Researcher: The target is an NADH:FMN oxidoreductase from Nocardiaceae.

Target sequence: MNSHVTTELVGPHTDSIPEPSIRKSFVDAFRRHPAGVAIITAAGEDGPVGITSSSVMSISADPAVLAFSLQSLRGSAAAIAAASSFLVHLAHSDNVELAETFATRGAVRFGADMDWSFLSTGEPFLHGTAHALRAVPLGATACGSALIVTAEVVEVIAPTRALAPLVYHNRAYHHLTPATHHRSKGTPQ

Starting binder: MSFREMQEEHARLLKMFTDAANALGPAHPLVFEVNKPVIRVHEKFLKLARKVEEEGKMSEEQRKELERLLAEFKKVVEEKVAMLEEELARKLAQ

Computed backbone of the complex, before any changes:
Amino acid sequence: MNSHVTTELVGPHTDSIPEPSIRKSFVDAFRRHPAGVAIITAAGEDGPVGITSSSVMSISADPAVLAFSLQSLRGSAAAIAAASSFLVHLAHSDNVELAETFATRGAVRFGADMDWSFLSTGEPFLHGTAHALRAVPLGATACGSALIVTAEVVEVIAPTRALAPLVYHNRAYHHLTPATHHRSKGTPQ
Amino acid sequence: MSFREMQEEHARLLKMFTDAANALGPAHPLVFEVNKPVIRVHEKFLKLARKVEEEGKMSEEQRKELERLLAEFKKVVEEKVAMLEEELARKLAQ
């Protein structure tokens, strides 16, 4: 009869002062850190797919490179990870409902009431966002439970309207107004 | 066919498909049905074409496979575009 070996674990419920886990503190910190909002779309084998992302970042201007993370490789995220090209739509103040749609499990996406079409290169294009960036993957790196995708931007579609940027902060969407403007003297890295 | 000519023909066929899909309405159920075989061949062609570009040359085996994929793509695109165009004509006659 085999014996069982139990590894003793030190948990957060010791007799001393309880501490939040690194995971909890990390999530809380980033909930309070504002992020831009984007919607990433691709032509999936089973139809158009898309996800809302707050992790898109500019990496390089020459060559034009962006990056983003995919937190789970299921459903739309898996299809984007497998796609040979995709669109990154930068969101602005009129895109709250669109951003919520692509962030909500079970919401109807790419329906007749959504303003979209296929680009001639096959990617599903959402109309009425800010800049849309057509990109081809350069690489993907597993990092914890996430996949970090780097991609070269090969086409830029300019917005048809000038609107305030969309911001995600504290589980809510916000947009900038002229009242929040502060003149800058330098450019962050 | 040269590699450049194959890429140009692939792009022309893809545009033919996307134009027909957009004309019917990209959310139409028929578009979702026909999309699968079209995208599947398209992705296979693109992946091999990118490998050729990265290597800077095209082997005879790669040339034959790209030509086979392009012929398959043409067949599936023409078939599915015909279906999309027939459905559009039917809707407009109503």

Modeller: Every structure and every shift in binding here is a prediction, not a measurement.

Researcher: In the binder, Lys15 rests against target Ser120, Lys36 against target Glu45, and Asn22 against target Ser117 and Phe118, hydrogen-bonding to the latter's backbone. Are Lys15→His, Asn22→Val and Lys36→Pro likely to reinforce the interaction?

Modeller: No, they likely undermine it severely. No reliable binding arrangement emerges. Valine's side chain cannot make that hydrogen bond, and proline may distort the binder's second helix.

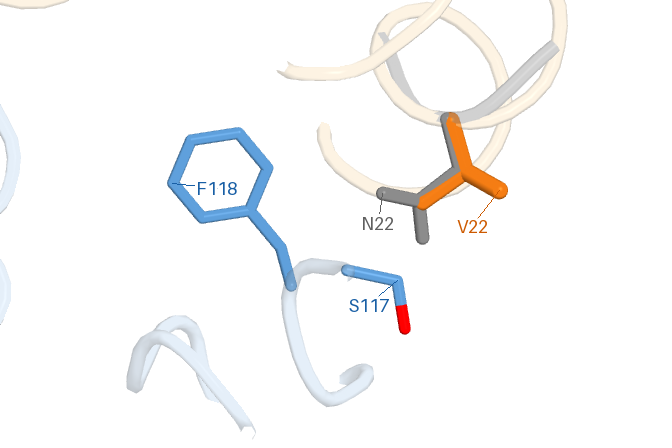
Asn22→Val overlaid on the earlier pose near target Ser117 and Phe118, with the old side chain gray, the new one orange and target residues blue. In every panel, a dashed line is a polar contact in that particular model; the discussion ignores those that don't recur across predictions.

Researcher: Ala27, in the binder's loop, touches target Gly111 and Ala112. On the second helix, Val31 meets target Phe118 and Phe32 meets target Pro48. Do Ala27→Tyr, Val31→Ile and Phe32→Trp make a better or worse binder?

Modeller: A far worse one, as predicted. All keep their partners and Trp32 adds target Gly47, so the contacts don't explain the drop. The combined bulk may fit poorly.

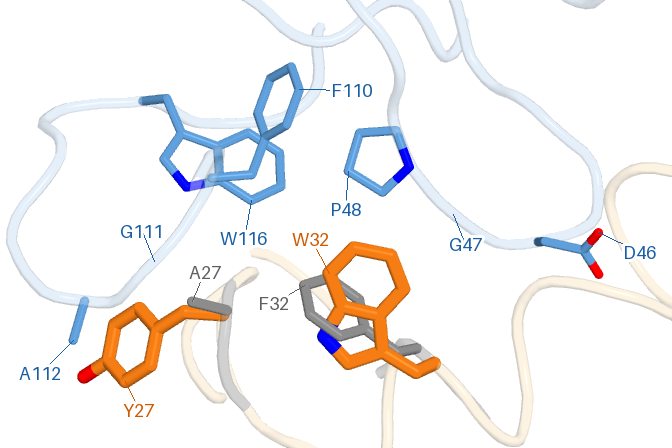
Ala27→Tyr and Phe32→Trp near target Gly47, Pro48, Gly111 and Ala112.

Researcher: Arg50, further along that helix, contacts target Ser84 and Val136 and hydrogen-bonds to the serine's backbone. How is binding affected by Arg50→Val with Asn22→His, at the Phe118 backbone contact?

Modeller: Very negatively, in the prediction. The mutant has no dependable placement. Both changes replace side chains at backbone hydrogen bonds, which may help align the helices.

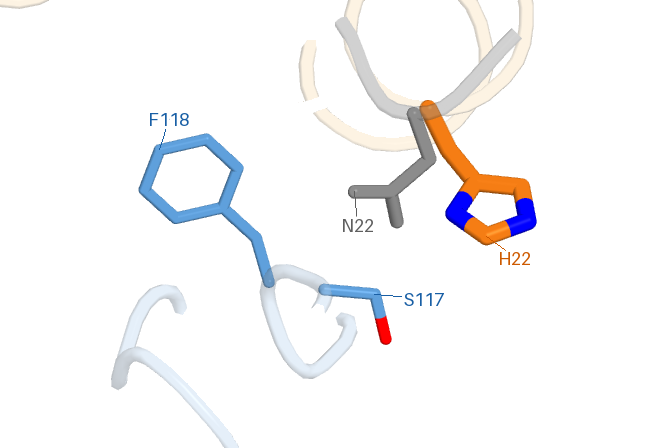
Asn22→His overlaid on the earlier pose beside target Ser117 and Phe118.

Researcher: Leu14, on the first helix, touches target Thr121, and the loop's Pro26 lies against target Trp116, Ser117 and Phe118. Does a mutant with Leu14→Val and Pro26→Tyr outperform the incumbent?

Modeller: No, it is predicted to underperform badly, and its docking is uncertain. Proline may shape the turn while offering a compact nonpolar surface; tyrosine is bulkier and constrains the backbone less.

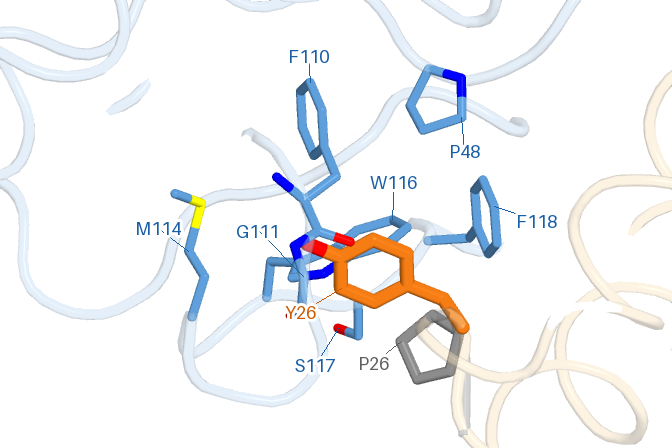
Pro26→Tyr overlaid on the earlier pose near target Trp116, Ser117 and Phe118.

Researcher: Arg40 only grazes target Glu45. Is Arg40→Tyr likely to reinforce binding, together with Leu14→Tyr by target Thr121 and Asn22→Ile by target Phe118?

Modeller: No, binding is likely much weakened, with no convincing complex. Again a mutant lacking Asn22 fares poorly, which suggests its amide matters, though it never changes alone.

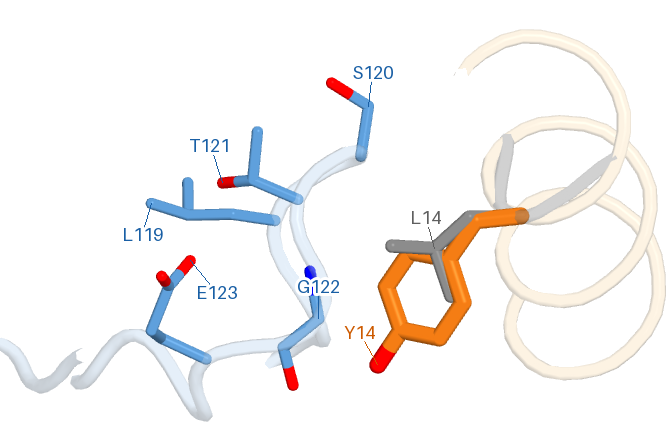
Leu14→Tyr overlaid on the earlier pose near target Ser120, Thr121 and Gly122.

Researcher: Thr18 sits against target Phe118, Leu119 and Ser120, while Ile39 brushes target Ala43, Gly44 and Glu45. Better or worse with Thr18→Leu and Ile39→Asn?

Modeller: Much worse, by prediction, and the binder's position is unresolved. Leucine may be too long there, or asparagine may remove useful nonpolar surface.

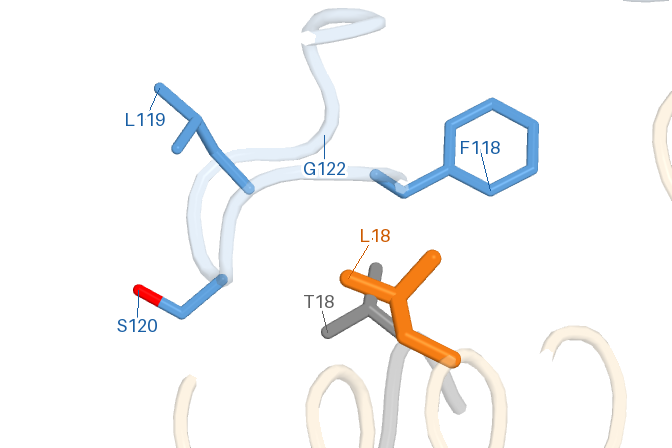
Thr18→Leu near target Phe118, Leu119, Ser120 and Gly122.

Researcher: Leu46 leans on target Ser84. How is binding affected if Thr18→Leu, at that same Phe118 stretch, comes with Leu46→Asn?

Modeller: Negatively, though the predicted loss is less severe. Leu18 keeps target Phe118 and Ser120 but trades Leu119 for Gly122. Asn46 hydrogen-bonds to target Ser84, Arg50 picks up target Pro137, and Asn22 loses target Ser117. The longer leucine may displace the first helix, and the new hydrogen bond brings no net gain.

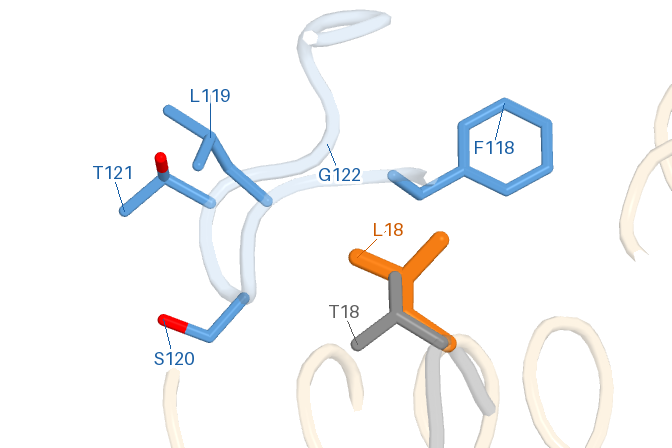
Thr18→Leu beside target Phe118, Ser120 and Gly122.

Researcher: Ala21 touches target Phe118. Does Ala21→Phe, with Leu46→Ala and Arg50→Tyr at the target Ser84 contacts, outperform the incumbent?

Modeller: No, it is expected to fall far short and finds no clear docking position. A large ring may crowd target Phe118, while the other changes could loosen the hold around target Ser84.

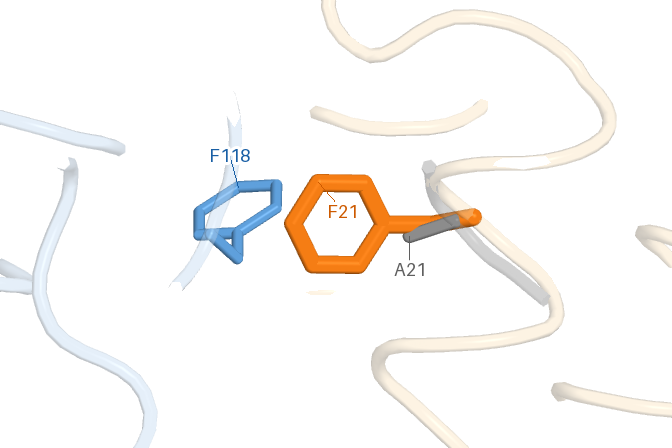
Ala21→Phe overlaid on the earlier pose beside target Phe118.

Researcher: Leu14, Lys15 and Thr18 together cover the target from Phe118 to Thr121. Are Leu14→Ile, Lys15→Glu and Thr18→Val likely to reinforce the interaction?

Modeller: Yes, likely reinforced, and this mutant becomes the incumbent. Ile14 skims target Ser120, Thr121 and Gly122, Glu15 keeps target Ser120, and Val18 lies against target Phe118 and Ser120. Valine has threonine's shape with a methyl replacing the hydroxyl, which may suit the aromatic ring without leucine's length. No change can be credited alone.

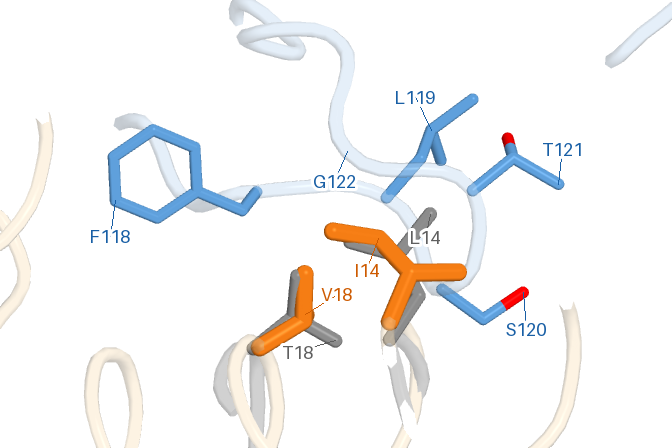
Thr18→Val and Leu14→Ile along the target from Phe118 to Gly122.

Researcher: In this incumbent, Glu15 touches target Ser120, Lys36 forms a salt bridge with target Asp46, and Glu43 hydrogen-bonds to target Ser84, including its backbone. Do Glu15→Tyr, Lys36→Ser and Glu43→Phe make it better or worse?

Modeller: Far worse in the prediction, with no trustworthy pose. Serine cannot form the salt bridge, and phenylalanine cannot replace glutamate's hydrogen bonds. Either loss could contribute.

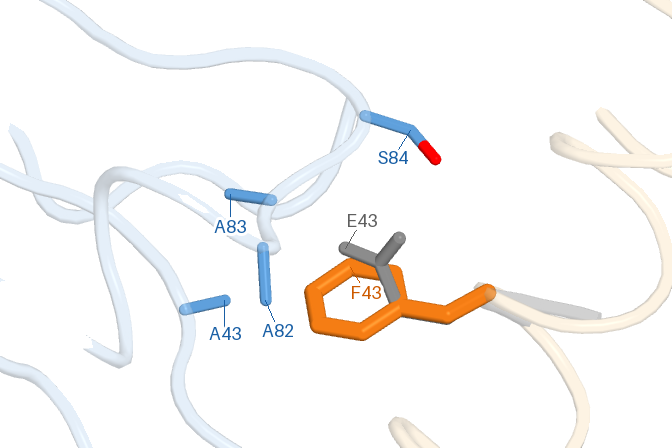
Glu43→Phe overlaid on the earlier pose near target Ala82, Ala83 and Ser84.

Researcher: Val31 still meets target Phe118, and Arg40 now rests on target Glu45. How is binding affected by Val31→Leu and Arg40→Ile?

Modeller: Very negatively, as modelled; the binder doesn't settle convincingly. Leucine may overfill valine's space, and isoleucine removes a positive charge beside an acidic target loop.

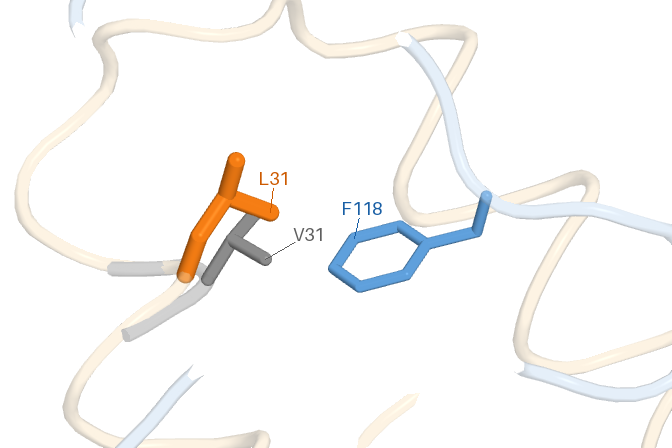
Val31→Leu overlaid on the earlier pose beside target Phe118.

Researcher: Arg50 now touches target Pro137 and hydrogen-bonds to the backbone there and at Leu138. Does Arg50→Ile, with Val31→Lys against target Phe118, outperform the incumbent?

Modeller: No, it is predicted to do much worse, and its placement is doubtful. Lysine may bury a charge in a nonpolar contact, while isoleucine lacks arginine's reach and hydrogen-bond donors.

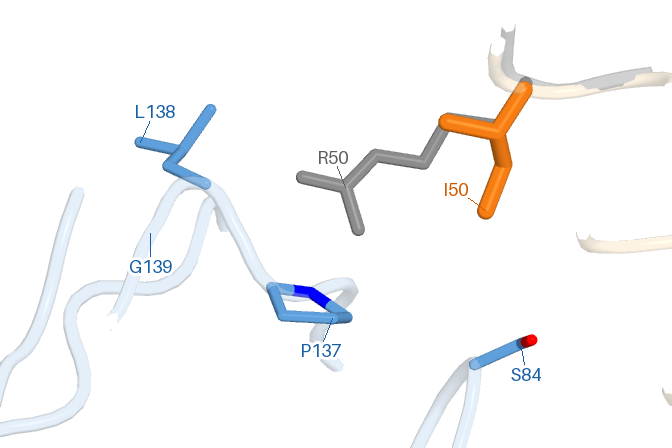
Arg50→Ile overlaid on the earlier pose near target Ser84, Pro137 and Leu138.

Researcher: Phe32 lies on target Pro48, and Leu46 on target Ser84. Are Phe32→Tyr and Leu46→Phe likely to reinforce binding?

Modeller: No, they likely undermine it greatly, leaving no credible arrangement. Both enlarge a side chain, as the earlier tryptophan at 32 does, so limited room is a plausible cause.

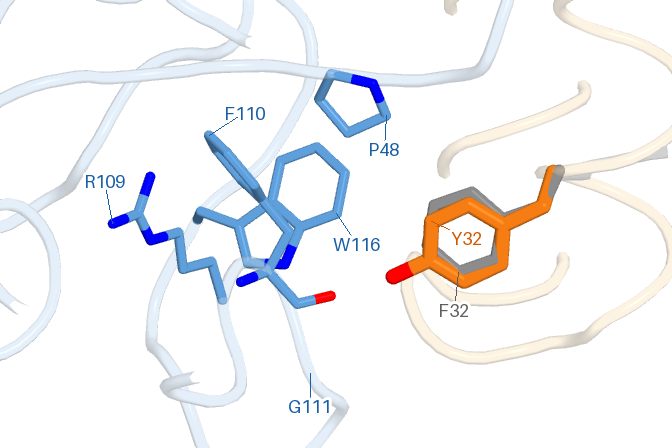
Phe32→Tyr overlaid on the earlier pose near target Pro48, Phe110 and Trp116.

Researcher: Lys36 pairs with target Asp46, and Ile39 now rests on target Ala43. Better or worse with Lys36→Glu and Ile39→Phe?

Modeller: Neither; predicted binding stays comparable, and the incumbent stands. Glu36 sits against target Glu45, bringing like charges close. Phe39 keeps target Ala43 and reaches Phe118 and Gly122, while Ile14 gains contact with target Thr121. Extra packing may offset the repulsion, and the salt bridge appears dispensable.

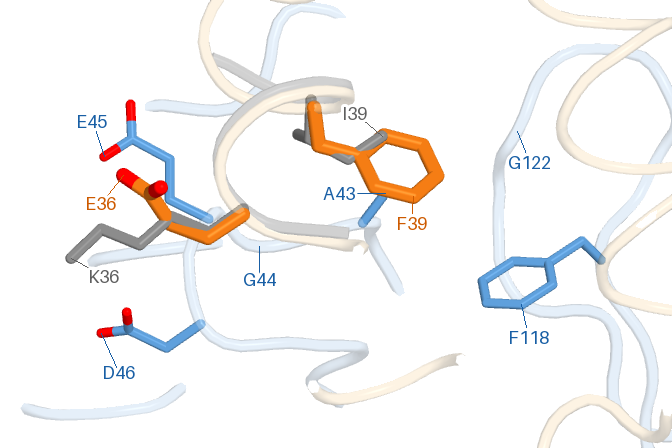
Ile39→Phe and Lys36→Glu near target Ala43, Glu45, Asp46, Phe118 and Gly122.

Researcher: Phe32 contacts target Pro48, whereas Leu92, on the third helix, has no lasting contact with the target. How is binding affected by Phe32→Met and Leu92→Glu?

Modeller: Positively, by prediction, so both are carried into a new incumbent. Met32 keeps target Pro48 and adds Trp116, while Glu92 still makes no steady contact. Ile14 settles against target Thr121, and Lys36 loses its salt bridge. Flexible methionine may fit where rigid rings fit less well, though an indirect effect of Glu92 can't be excluded.

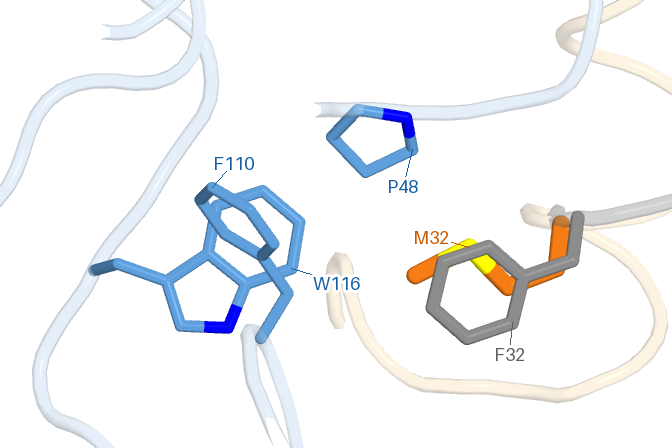
Phe32→Met near target Pro48, Phe110 and Trp116.

Researcher: Lys36 still touches target Asp46, and Leu46 touches target Ser84. Does a mutant with Lys36→Met and Leu46→Tyr outperform the incumbent?

Modeller: No, it is expected to underperform heavily, with no well-defined complex. A ring at 46 may again be too bulky, and methionine may suit the acidic loop less well than a polar side chain.

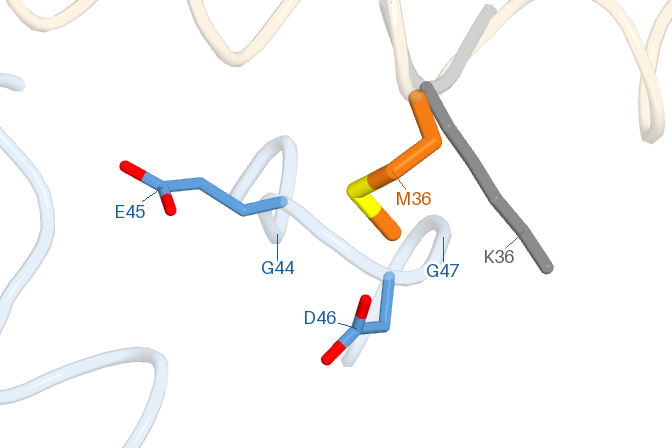
Lys36→Met overlaid on the earlier pose beside target Glu45 and Asp46.

Researcher: Ala21 and Asn35 both touch target Phe118, and Glu43 hydrogen-bonds to target Ser84. Are Ala21→Ile, Asn35→Gly and Glu43→Tyr likely to reinforce the interaction?

Modeller: No, they likely weaken it sharply, and the binding position is unclear. Isoleucine may crowd target Phe118, glycine removes a side chain and tends to destabilize helices, and tyrosine is unlikely to reproduce glutamate's bonding.

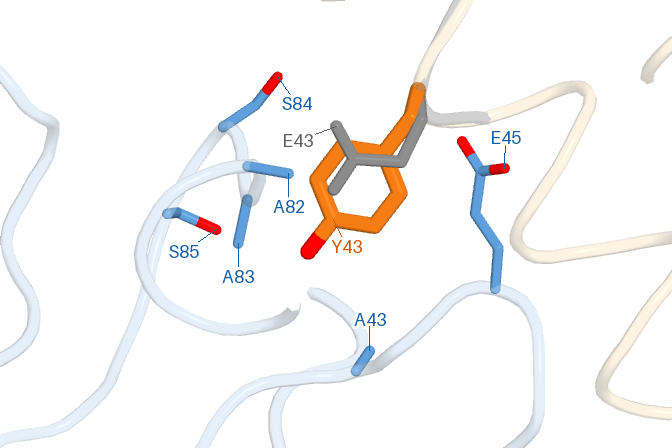
Glu43→Tyr overlaid on the earlier pose near target Ala82, Ala83 and Ser84.

Researcher: Which design is best overall?

Modeller: The one carrying Leu14→Ile, Lys15→Glu, Thr18→Val, Phe32→Met and Leu92→Glu. It is predicted to bind far better than the starting binder, with a confidently modelled interface.

Final binder: MSFREMQEEHARLIEMFVDAANALGPAHPLVMEVNKPVIRVHEKFLKLARKVEEEGKMSEEQRKELERLLAEFKKVVEEKVAMLEEELARKEAQ

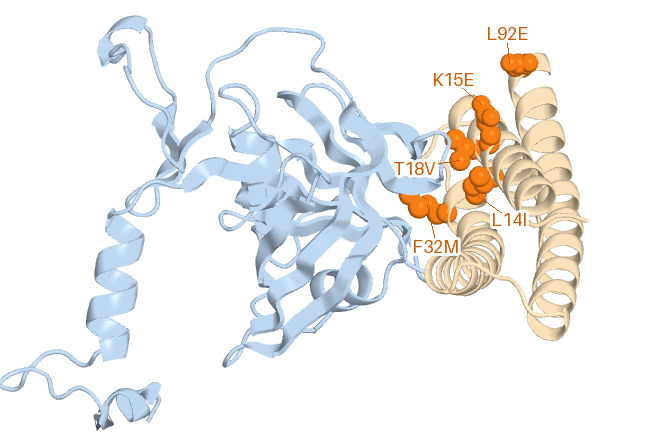
The whole final complex, with the target pale blue, the binder pale orange and side chains that differ from the start as orange spheres.

Researcher: What does this target want from a binder?

Modeller: The predictions favor compact side chains around target Phe118: binder Val18, Ala21, Pro26 and Val31, joined by Asn35 and by Asn22 with its backbone hydrogen bond. Beside them, they favor Ile14 and Glu15 at target Thr121 and Ser120, small Ala27 at target Gly111 and Ala112, and flexible, nonpolar Met32 at target Pro48 and Trp116.

Further along the second helix, they favor mostly long polar side chains. Arg40 forms a salt bridge with target Asp46 and hydrogen-bonds to the backbone of Glu45. Glu43 bonds to target Ser84, Lys47 bonds to the backbone of target Ala82, and Arg50 lies against target Pro137. Nonpolar Ile39 and Leu46 cover target Ala43 and Ser84, and position 36 seems to tolerate either charge, at least with Phe39.

They disfavor larger side chains at binder positions 18, 21, 26 and 31, rings at 46, larger rings at 32, proline or glycine within the second helix, and replacing Asn22, Arg40, Glu43 or Arg50 with hydrophobic residues. Every mutant combines changes, so these preferences remain inferences.